# A nanobody against a Bradyrhizobium GIY-YIG nuclease family protein

## The starting design

The starting design was a nanobody of 116 residues, modelled against a GIY-YIG nuclease family protein from Bradyrhizobium, possibly a single domain of it.

Target: MPPYHQRDLQRQSEVPGPLVYLISTDNPEFVKIGFTTRLEGRLKSLQTASHVEPTVHLTIPGTVSLERELHRRFEAARYNREWFRLTEEIKTFIAAEGRG

Starting nanobody: EVKLVESGGGLVQPGGSLRLSCAASGSLSSLYEVGWYRQTPGKQRDLVADITDYGDTDYGDSVKGRFTISRDNTKNTVYLQMNSLKPEDTAVYYCYGMDTTGTEYWGQGTQVTVSS

Folding the sequences together gives this model.
Amino acid sequence: MPPYHQRDLQRQSEVPGPLVYLISTDNPEFVKIGFTTRLEGRLKSLQTASHVEPTVHLTIPGTVSLERELHRRFEAARYNREWFRLTEEIKTFIAAEGRG
Amino acid sequence: EVKLVESGGGLVQPGGSLRLSCAASGSLSSLYEVGWYRQTPGKQRDLVADITDYGDTDYGDSVKGRFTISRDNTKNTVYLQMNSLKPEDTAVYYCYGMDTTGTEYWGQGTQVTVSS
């Protein structure tokens, strides 16, 4: 497996567009499944709220329809609102989408 | 199309309280996220608070603990309760919404001035 390659100088968080994210903050047992058009701003808000650098598990191009589909799919893991327990089912989903 | 109209701004003394309201002309339930930003002359709009249709809230660091956002879909209204106001809270406050496609809607703004 080749080592991590430095990609294009453009940063991912600067590219506009709607996406669905799965992000953890101070408690790694939980993941927030949310939607944003401004990932950089969302990450800053999460860092402000939790006082830790967020862990981005996955970002997927998509709209609120996809975000709501994931909420329904993982309903059994819901902790509250947009937060879910990071179950094996969700980890499997993250791994599958990351192989992309 | 959604139109957002703010009300409740004004002049208040330091330590005082103010409640902003934002009325939506369309169904508020069609918006994924609603909230408030504020702007002082020459600066970018800063997040004050937002709330999603799931009820998750975010607050700007300088207002956390003092301001509370709430959403009442049956009244098509978003509220911002502002307590323990400080002179640095002086700004134009904008109601904000984002629909399920990512389209953003902004109100015209309401002035809040905190001064003795």

Numbering runs sequentially along each chain, not by an antibody scheme. Every structure, and every gain, loss or neutral result, was computed rather than measured.

The nanobody lay across strands, helices and loops of the target. In CDR1, Tyr32 hydrogen-bonded to the target's Phe35 backbone, Glu67 and Glu82, while CDR2 ran along target Arg81 and Glu82. The binder's Glu33, Asp50 and Asp58 formed salt bridges with target Arg42. CDR3 reached target Phe35, Arg38 and Val64, and the framework met Thr48 and Ala49.

Each candidate was built on the baseline, the best design up to that point, and compared with it. Changes always refer to nanobody residues.

## CDR1 and CDR2 around Arg42, Glu67 and Glu82

Glu33Tyr, in CDR1, gave a predicted loss. The glutamate had formed a salt bridge with target Arg42, which a neutral tyrosine cannot do. The candidate could not be placed reliably, so the missing charge pair is only a plausible cause.

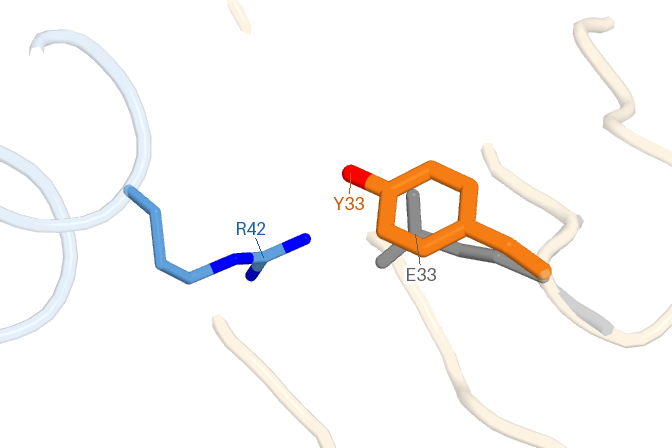
Glu33Tyr overlaid on the earlier pose near Arg42, with the old side chain gray, the new one orange and target residues blue. Throughout, dashed lines are the polar contacts of just the one model drawn; the description keeps to bonds found in a majority of the models.

Tyr54Leu, in CDR2, was predicted to be neutral and was not kept. The tyrosine had hydrogen-bonded to target Glu67 and rested against His71, Arg81 and Glu82. Leucine made only a backbone hydrogen bond to Arg81. Nearby, binder Asp56 traded its bond to the Glu82 backbone for a salt bridge with target Lys32, so new contacts may have offset the lost ones.

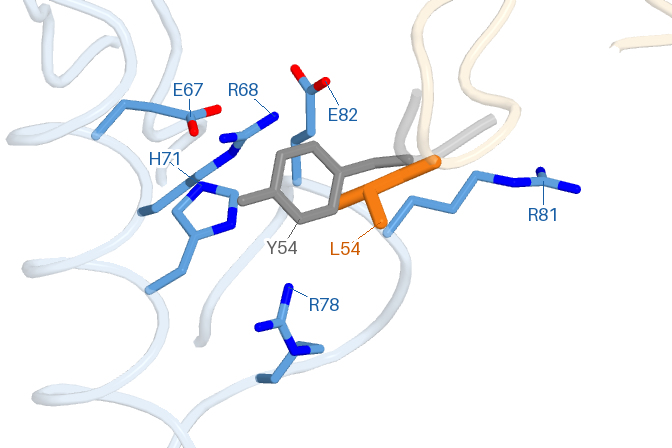
Tyr54Leu with target Glu67, His71, Arg81 and Glu82.

Tyr32Arg led to a predicted loss. The CDR1 tyrosine had combined its hydrogen bonds with close contact against target Phe35, Val64 and Glu67. Arginine might seem suited to the neighboring glutamates, but it lacks the ring that fitted this partly hydrophobic spot, and no dependable pose emerged.

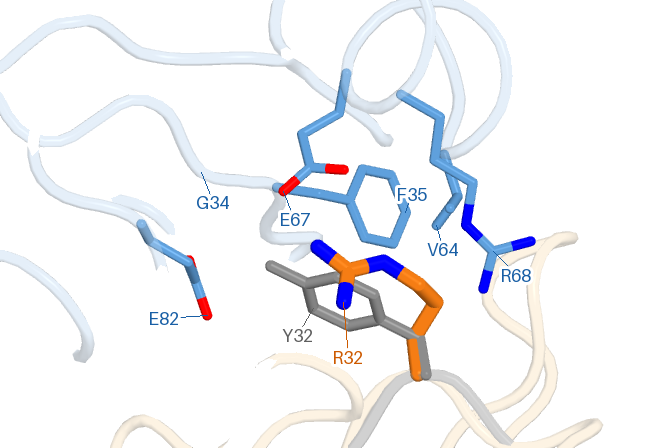
Tyr32Arg overlaid on the earlier pose, with target Phe35, Val64, Glu67 and Glu82.

With Tyr32Lys, the result was a predicted loss, also with an uncertain pose. Taken together, the two basic replacements suggested that a flexible, positive side chain could not substitute for tyrosine's flat surface and hydrogen bonding.

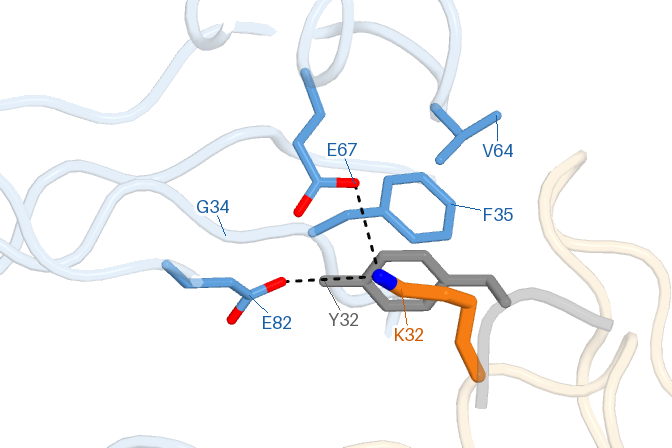
Tyr32Lys with target Phe35, Val64, Glu67 and Glu82.

Thr52Ser + Asp58Glu, both in CDR2, left the prediction essentially level, and the baseline stood. Serine kept threonine's hydrogen bond to target Glu82 but, being a methyl group smaller, no longer nestled against it. The longer glutamate held the salt bridge to Arg42 and added one to target Lys32. The two effects may have been small or may have cancelled.

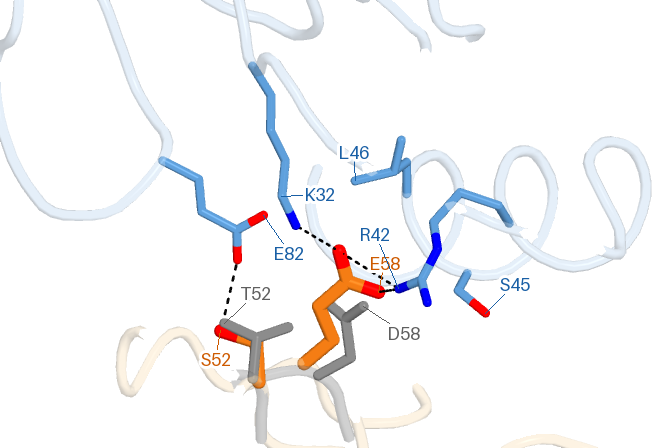
Thr52Ser + Asp58Glu with target Lys32, Arg42 and Glu82.

Tyr54Glu produced a predicted loss, and its placement was unresolved. It put a negative charge where the ring had lain against target Glu67 and Glu82. Since uncharged leucine had been tolerated, repulsion was a likelier explanation than removal of the ring alone.

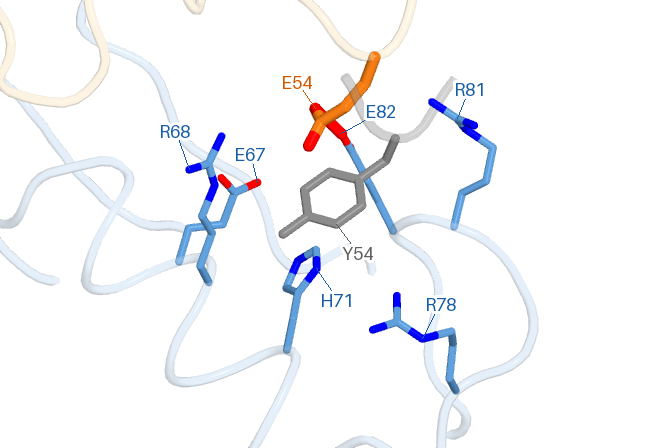
Tyr54Glu with target Glu67, His71, Arg81 and Glu82.

## CDR3 and CDR2 along Phe35, Val64 and His71

Tyr96Asp + Thr100Phe, both in CDR3, came out as a predicted loss. Tyr96 had only grazed target Arg38, whereas Thr100 had sat against Val64 and shared a backbone hydrogen bond with it. Phenylalanine may have crowded that close approach, but the complex was too uncertain to interpret and neither change was tried alone.

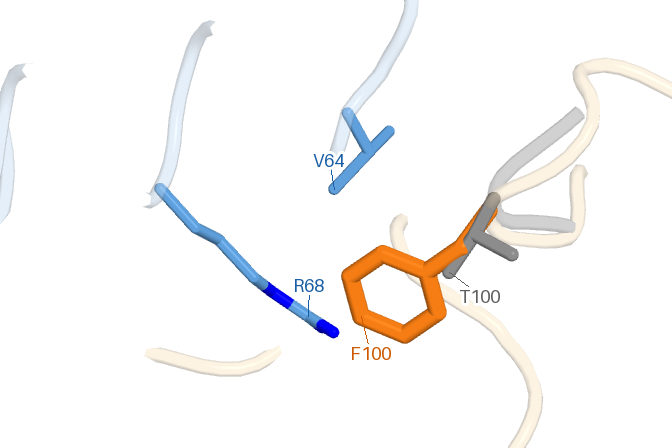
Thr100Phe overlaid on the earlier pose, with target Val64 and Arg68.

Tyr54Trp + Thr101Val brought a predicted gain and became the baseline. Tryptophan kept the hydrogen bond to target Glu67 and the tyrosine's other contacts, and its larger ring also reached Arg68 and Arg78. In CDR3, Thr101 had made no consistent contact, and valine just brushed target Pro18, Phe35 and Thr63. Binder Tyr32 lost touch with Glu67. The broader ring was an appealing explanation, since it can lie along arginine side chains, but the changes were never separated.

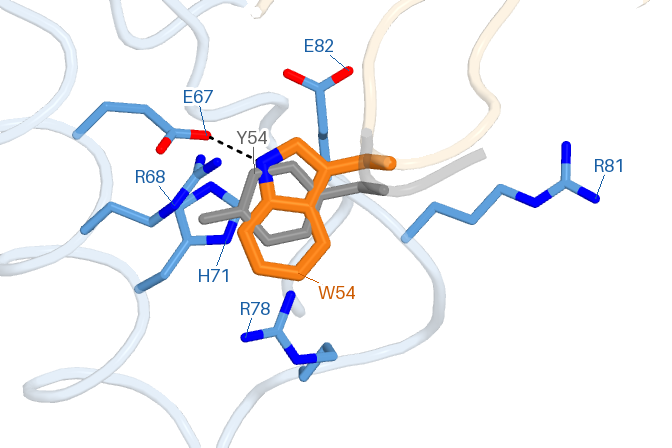
Tyr54Trp with target Glu67, Arg68, His71, Arg78, Arg81 and Glu82.

Met98Leu, in CDR3, yielded a predicted gain and was carried forward. Both side chains lay against target Phe35 and Thr37, and the only addition was a backbone hydrogen bond from binder Trp54 to Arg81. The contacts explained little, though the branched, less flexible leucine may have suited this hydrophobic patch better.

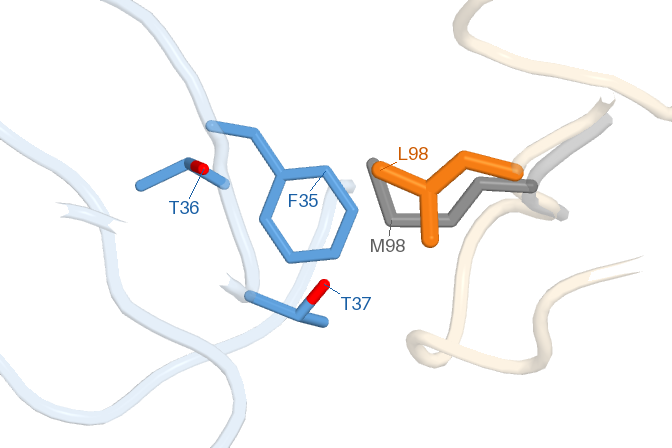
Met98Leu with target Phe35, Thr36 and Thr37.

Asp53Leu + Gly102Asn caused a large predicted loss and left no trustworthy pose. In CDR2, leucine removed the acid that had paired with target Arg68. In CDR3, asparagine added a side chain where glycine had skimmed target Phe35 and Thr37. Lost charge, crowding or both could have been responsible.

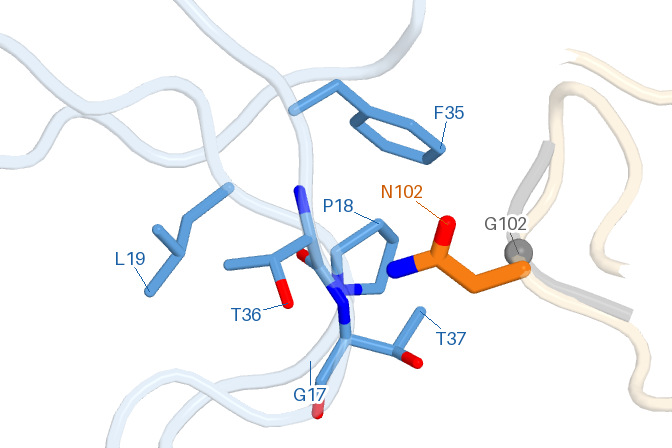
Gly102Asn overlaid on the earlier pose, with target Pro18, Phe35 and Thr37.

## Around the target's Lys32, Arg42 and Thr37

For Asp56Tyr, in CDR2, the predicted loss was large. The aspartate had fitted against target Lys32, Arg81 and Glu82, hydrogen-bonding to the Glu82 backbone despite the nearby negative side chain. Removing that like-charge pairing might have looked helpful, yet the tyrosine candidate found no reliable placement. A small acid probably suited the space and its basic neighbors better.

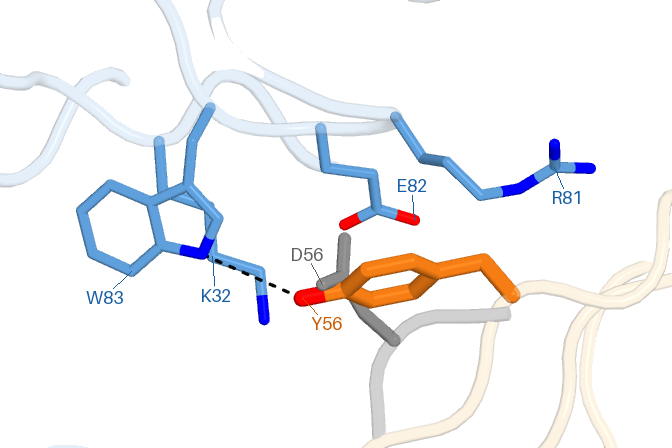
Asp56Tyr with target Lys32, Arg81, Glu82 and Trp83.

Asp58Gly + Leu98His resulted in a large predicted loss. Glycine gave up the salt bridge to target Arg42 and kept only a faint contact with Ser45. Histidine set a polar ring against Phe35 and Thr37 and extended to Thr36. Binder Tyr32 regained a hydrogen bond to Glu67 but lost the one to the Phe35 backbone, and binder Tyr37 met target Arg38, suggesting that the interface had shifted.

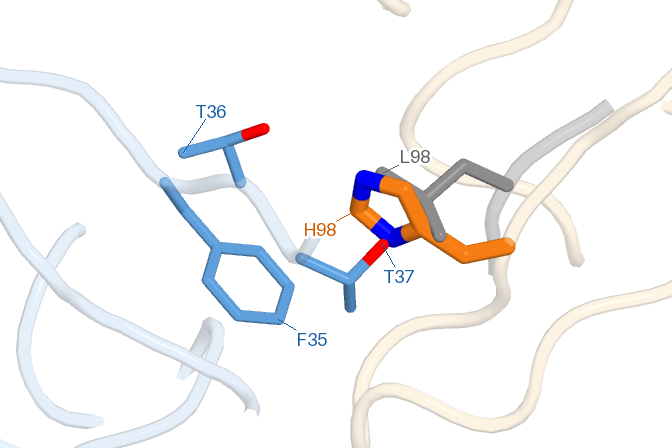
Leu98His with target Phe35, Thr36 and Thr37.

Asp58Gly alone made no appreciable predicted difference and was not adopted. The salt bridge to target Arg42 disappeared again, as did binder Trp54's backbone bond to Arg81. That salt bridge thus seemed dispensable, perhaps because binder Glu33 and Asp50 already served Arg42. This pointed to His98 as the main cause of the preceding loss.

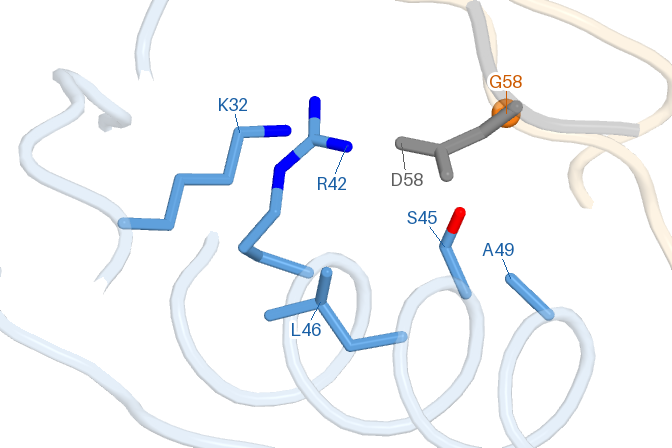
Asp58Gly with target Lys32, Arg42 and Ser45.

Asp50Arg + Leu98Phe registered a large predicted loss. In CDR2, a salt bridge to target Arg42 gave way to a positive charge beside both Arg42 and target Lys32, a probable source of repulsion. Phenylalanine, like histidine, spread to Thr36, and binder Tyr32 again lost its bond to the Phe35 backbone, hinting that a ring at 98 displaced it. Binder Thr52 also let go of Glu82. The share due to each change remained unknown.

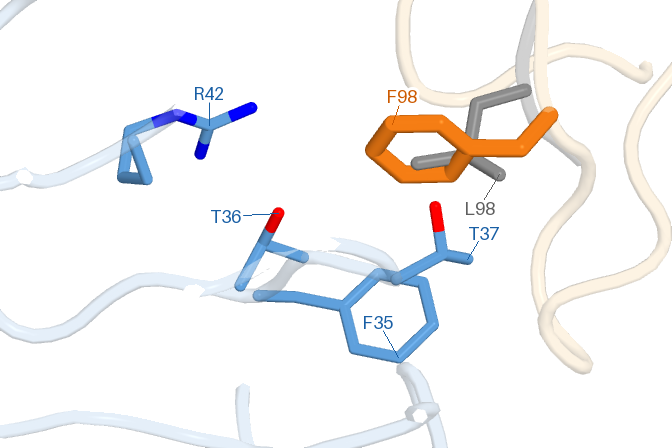
Leu98Phe with target Phe35, Thr36, Thr37 and Arg42.

## The CDR2 turn and the flanking charges

Gly55Pro + Tyr59Glu, both in CDR2, gave a large predicted loss. Glycine's backbone had hydrogen-bonded to target Arg81, and Tyr59 had lightly touched Thr48. Neither replacement held a lasting contact. Binder Asp53 also lost its salt bridge to Arg68 and Trp54 parted from Glu67, consistent with a disturbed loop.

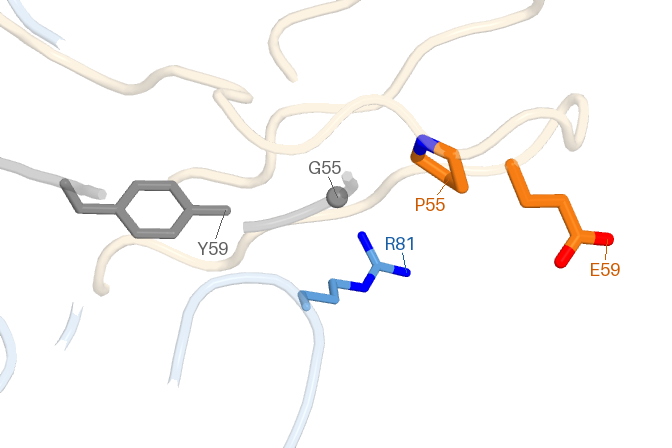
Gly55Pro + Tyr59Glu near target Arg81, with the old binder overlaid on the new pose.

Asp58His delivered a large predicted gain and became the baseline. Aspartate had paired with target Arg42 and leaned on Ser45. Histidine instead hydrogen-bonded to both target Lys32 and Arg42 and lay against the arginine. Binder Asp56 gained a salt bridge to Lys32 and framework Lys64 engaged target Thr48, although Trp54's backbone bond to Arg81 went. As glycine had been neutral, the benefit probably came from what the ring added and not simply from removing an acid.

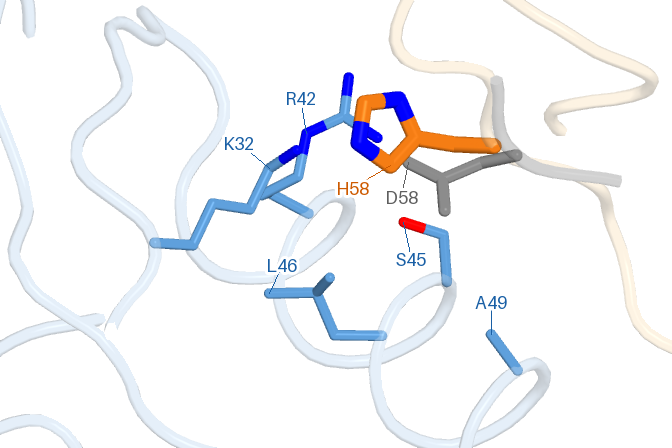
Asp58His with target Lys32, Arg42 and Ser45.

Gly55Pro by itself was a large predicted loss. The backbone hydrogen bond to target Arg81 survived, but neighboring binder Asp56 lost its bond to the Glu82 backbone. That modest difference hardly accounted for the size of the loss; proline may have strained a turn that needed glycine's freedom. It could also have been enough to explain the earlier result with Tyr59Glu.

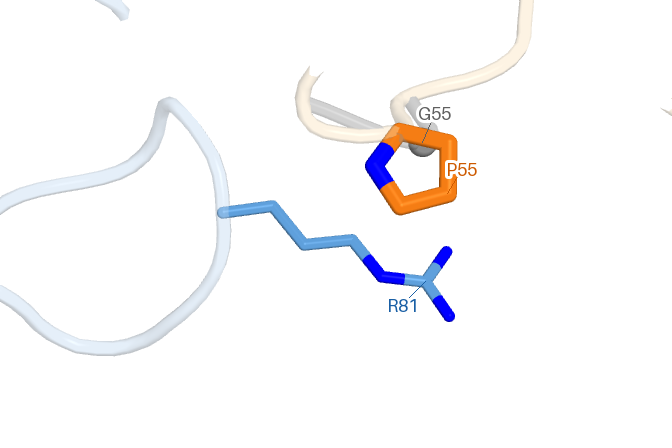
Gly55Pro beside target Arg81.

Glu104Asp, in CDR3, led to a large predicted loss. Glutamate had made a hydrogen bond to target Thr37 and a salt bridge to Arg38. Aspartate has the same charge but is one methylene shorter, so reach probably mattered, although the pose was too uncertain to confirm it.

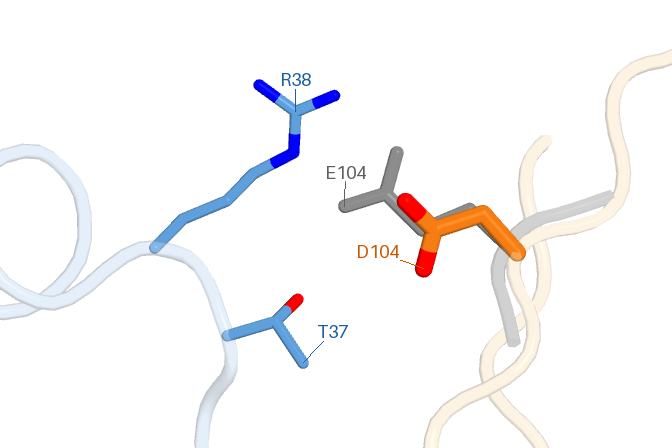
Glu104Asp overlaid on the earlier pose, with target Thr37 and Arg38.

Asp53Tyr + Asp56Tyr produced a large predicted loss, with no credible placement. The pair removed CDR2's salt bridges to target Arg68 and Lys32 and put bulky rings in their place. Asp56Tyr had already done badly alone, so the result said little about position 53.

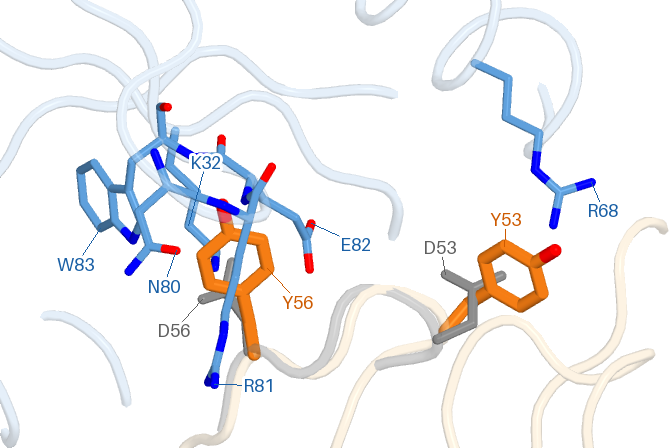
Asp53Tyr + Asp56Tyr overlaid on the earlier pose, with target Lys32, Arg68, Arg81 and Glu82.

## The whole interface

The best design carried Tyr54Trp + Asp58His + Met98Leu + Thr101Val. It showed a large predicted gain over the start, and its interface was modelled with confidence.

Final nanobody: EVKLVESGGGLVQPGGSLRLSCAASGSLSSLYEVGWYRQTPGKQRDLVADITDWGDTHYGDSVKGRFTISRDNTKNTVYLQMNSLKPEDTAVYYCYGLDTVGTEYWGQGTQVTVSS

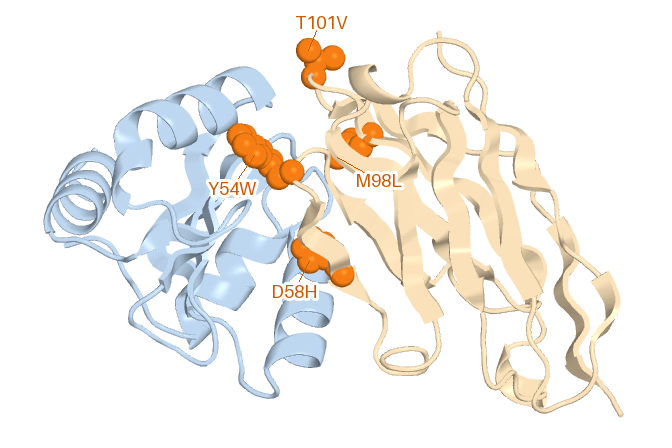
The final complex, with the target pale blue, the nanobody pale orange and the side chains that differ from the start as orange spheres.

Around the target's Phe35, the predictions favored binder Tyr32 over a basic residue, and a compact aliphatic leucine at 98 over methionine or, with less certainty, a ring. Along target Glu67, His71 and Arg81, they favored an uncharged side chain at 54. Tryptophan was preferred there, though only in company with Val101. The neighboring turn did better with Gly55 than with proline.

The target's basic residues were best met by a specific arrangement: Glu33 and Asp50 at Arg42, Asp53 at Arg68, Asp56 at Lys32, and the full length of Glu104 at Arg38. Evidence was direct for positions 33, 56 and 104, while 50 and 53 were only changed in pairs. Not every salt bridge was needed, and at 58 the predictions strongly preferred a histidine spanning target Lys32 and Arg42.

Overall, the predictions favored keeping those acids and the close backbone approaches at 55 and 100. They argued against an acid at 54, bulk at 56, a shorter side chain at 104 and, more tentatively, a positive charge facing target Arg42.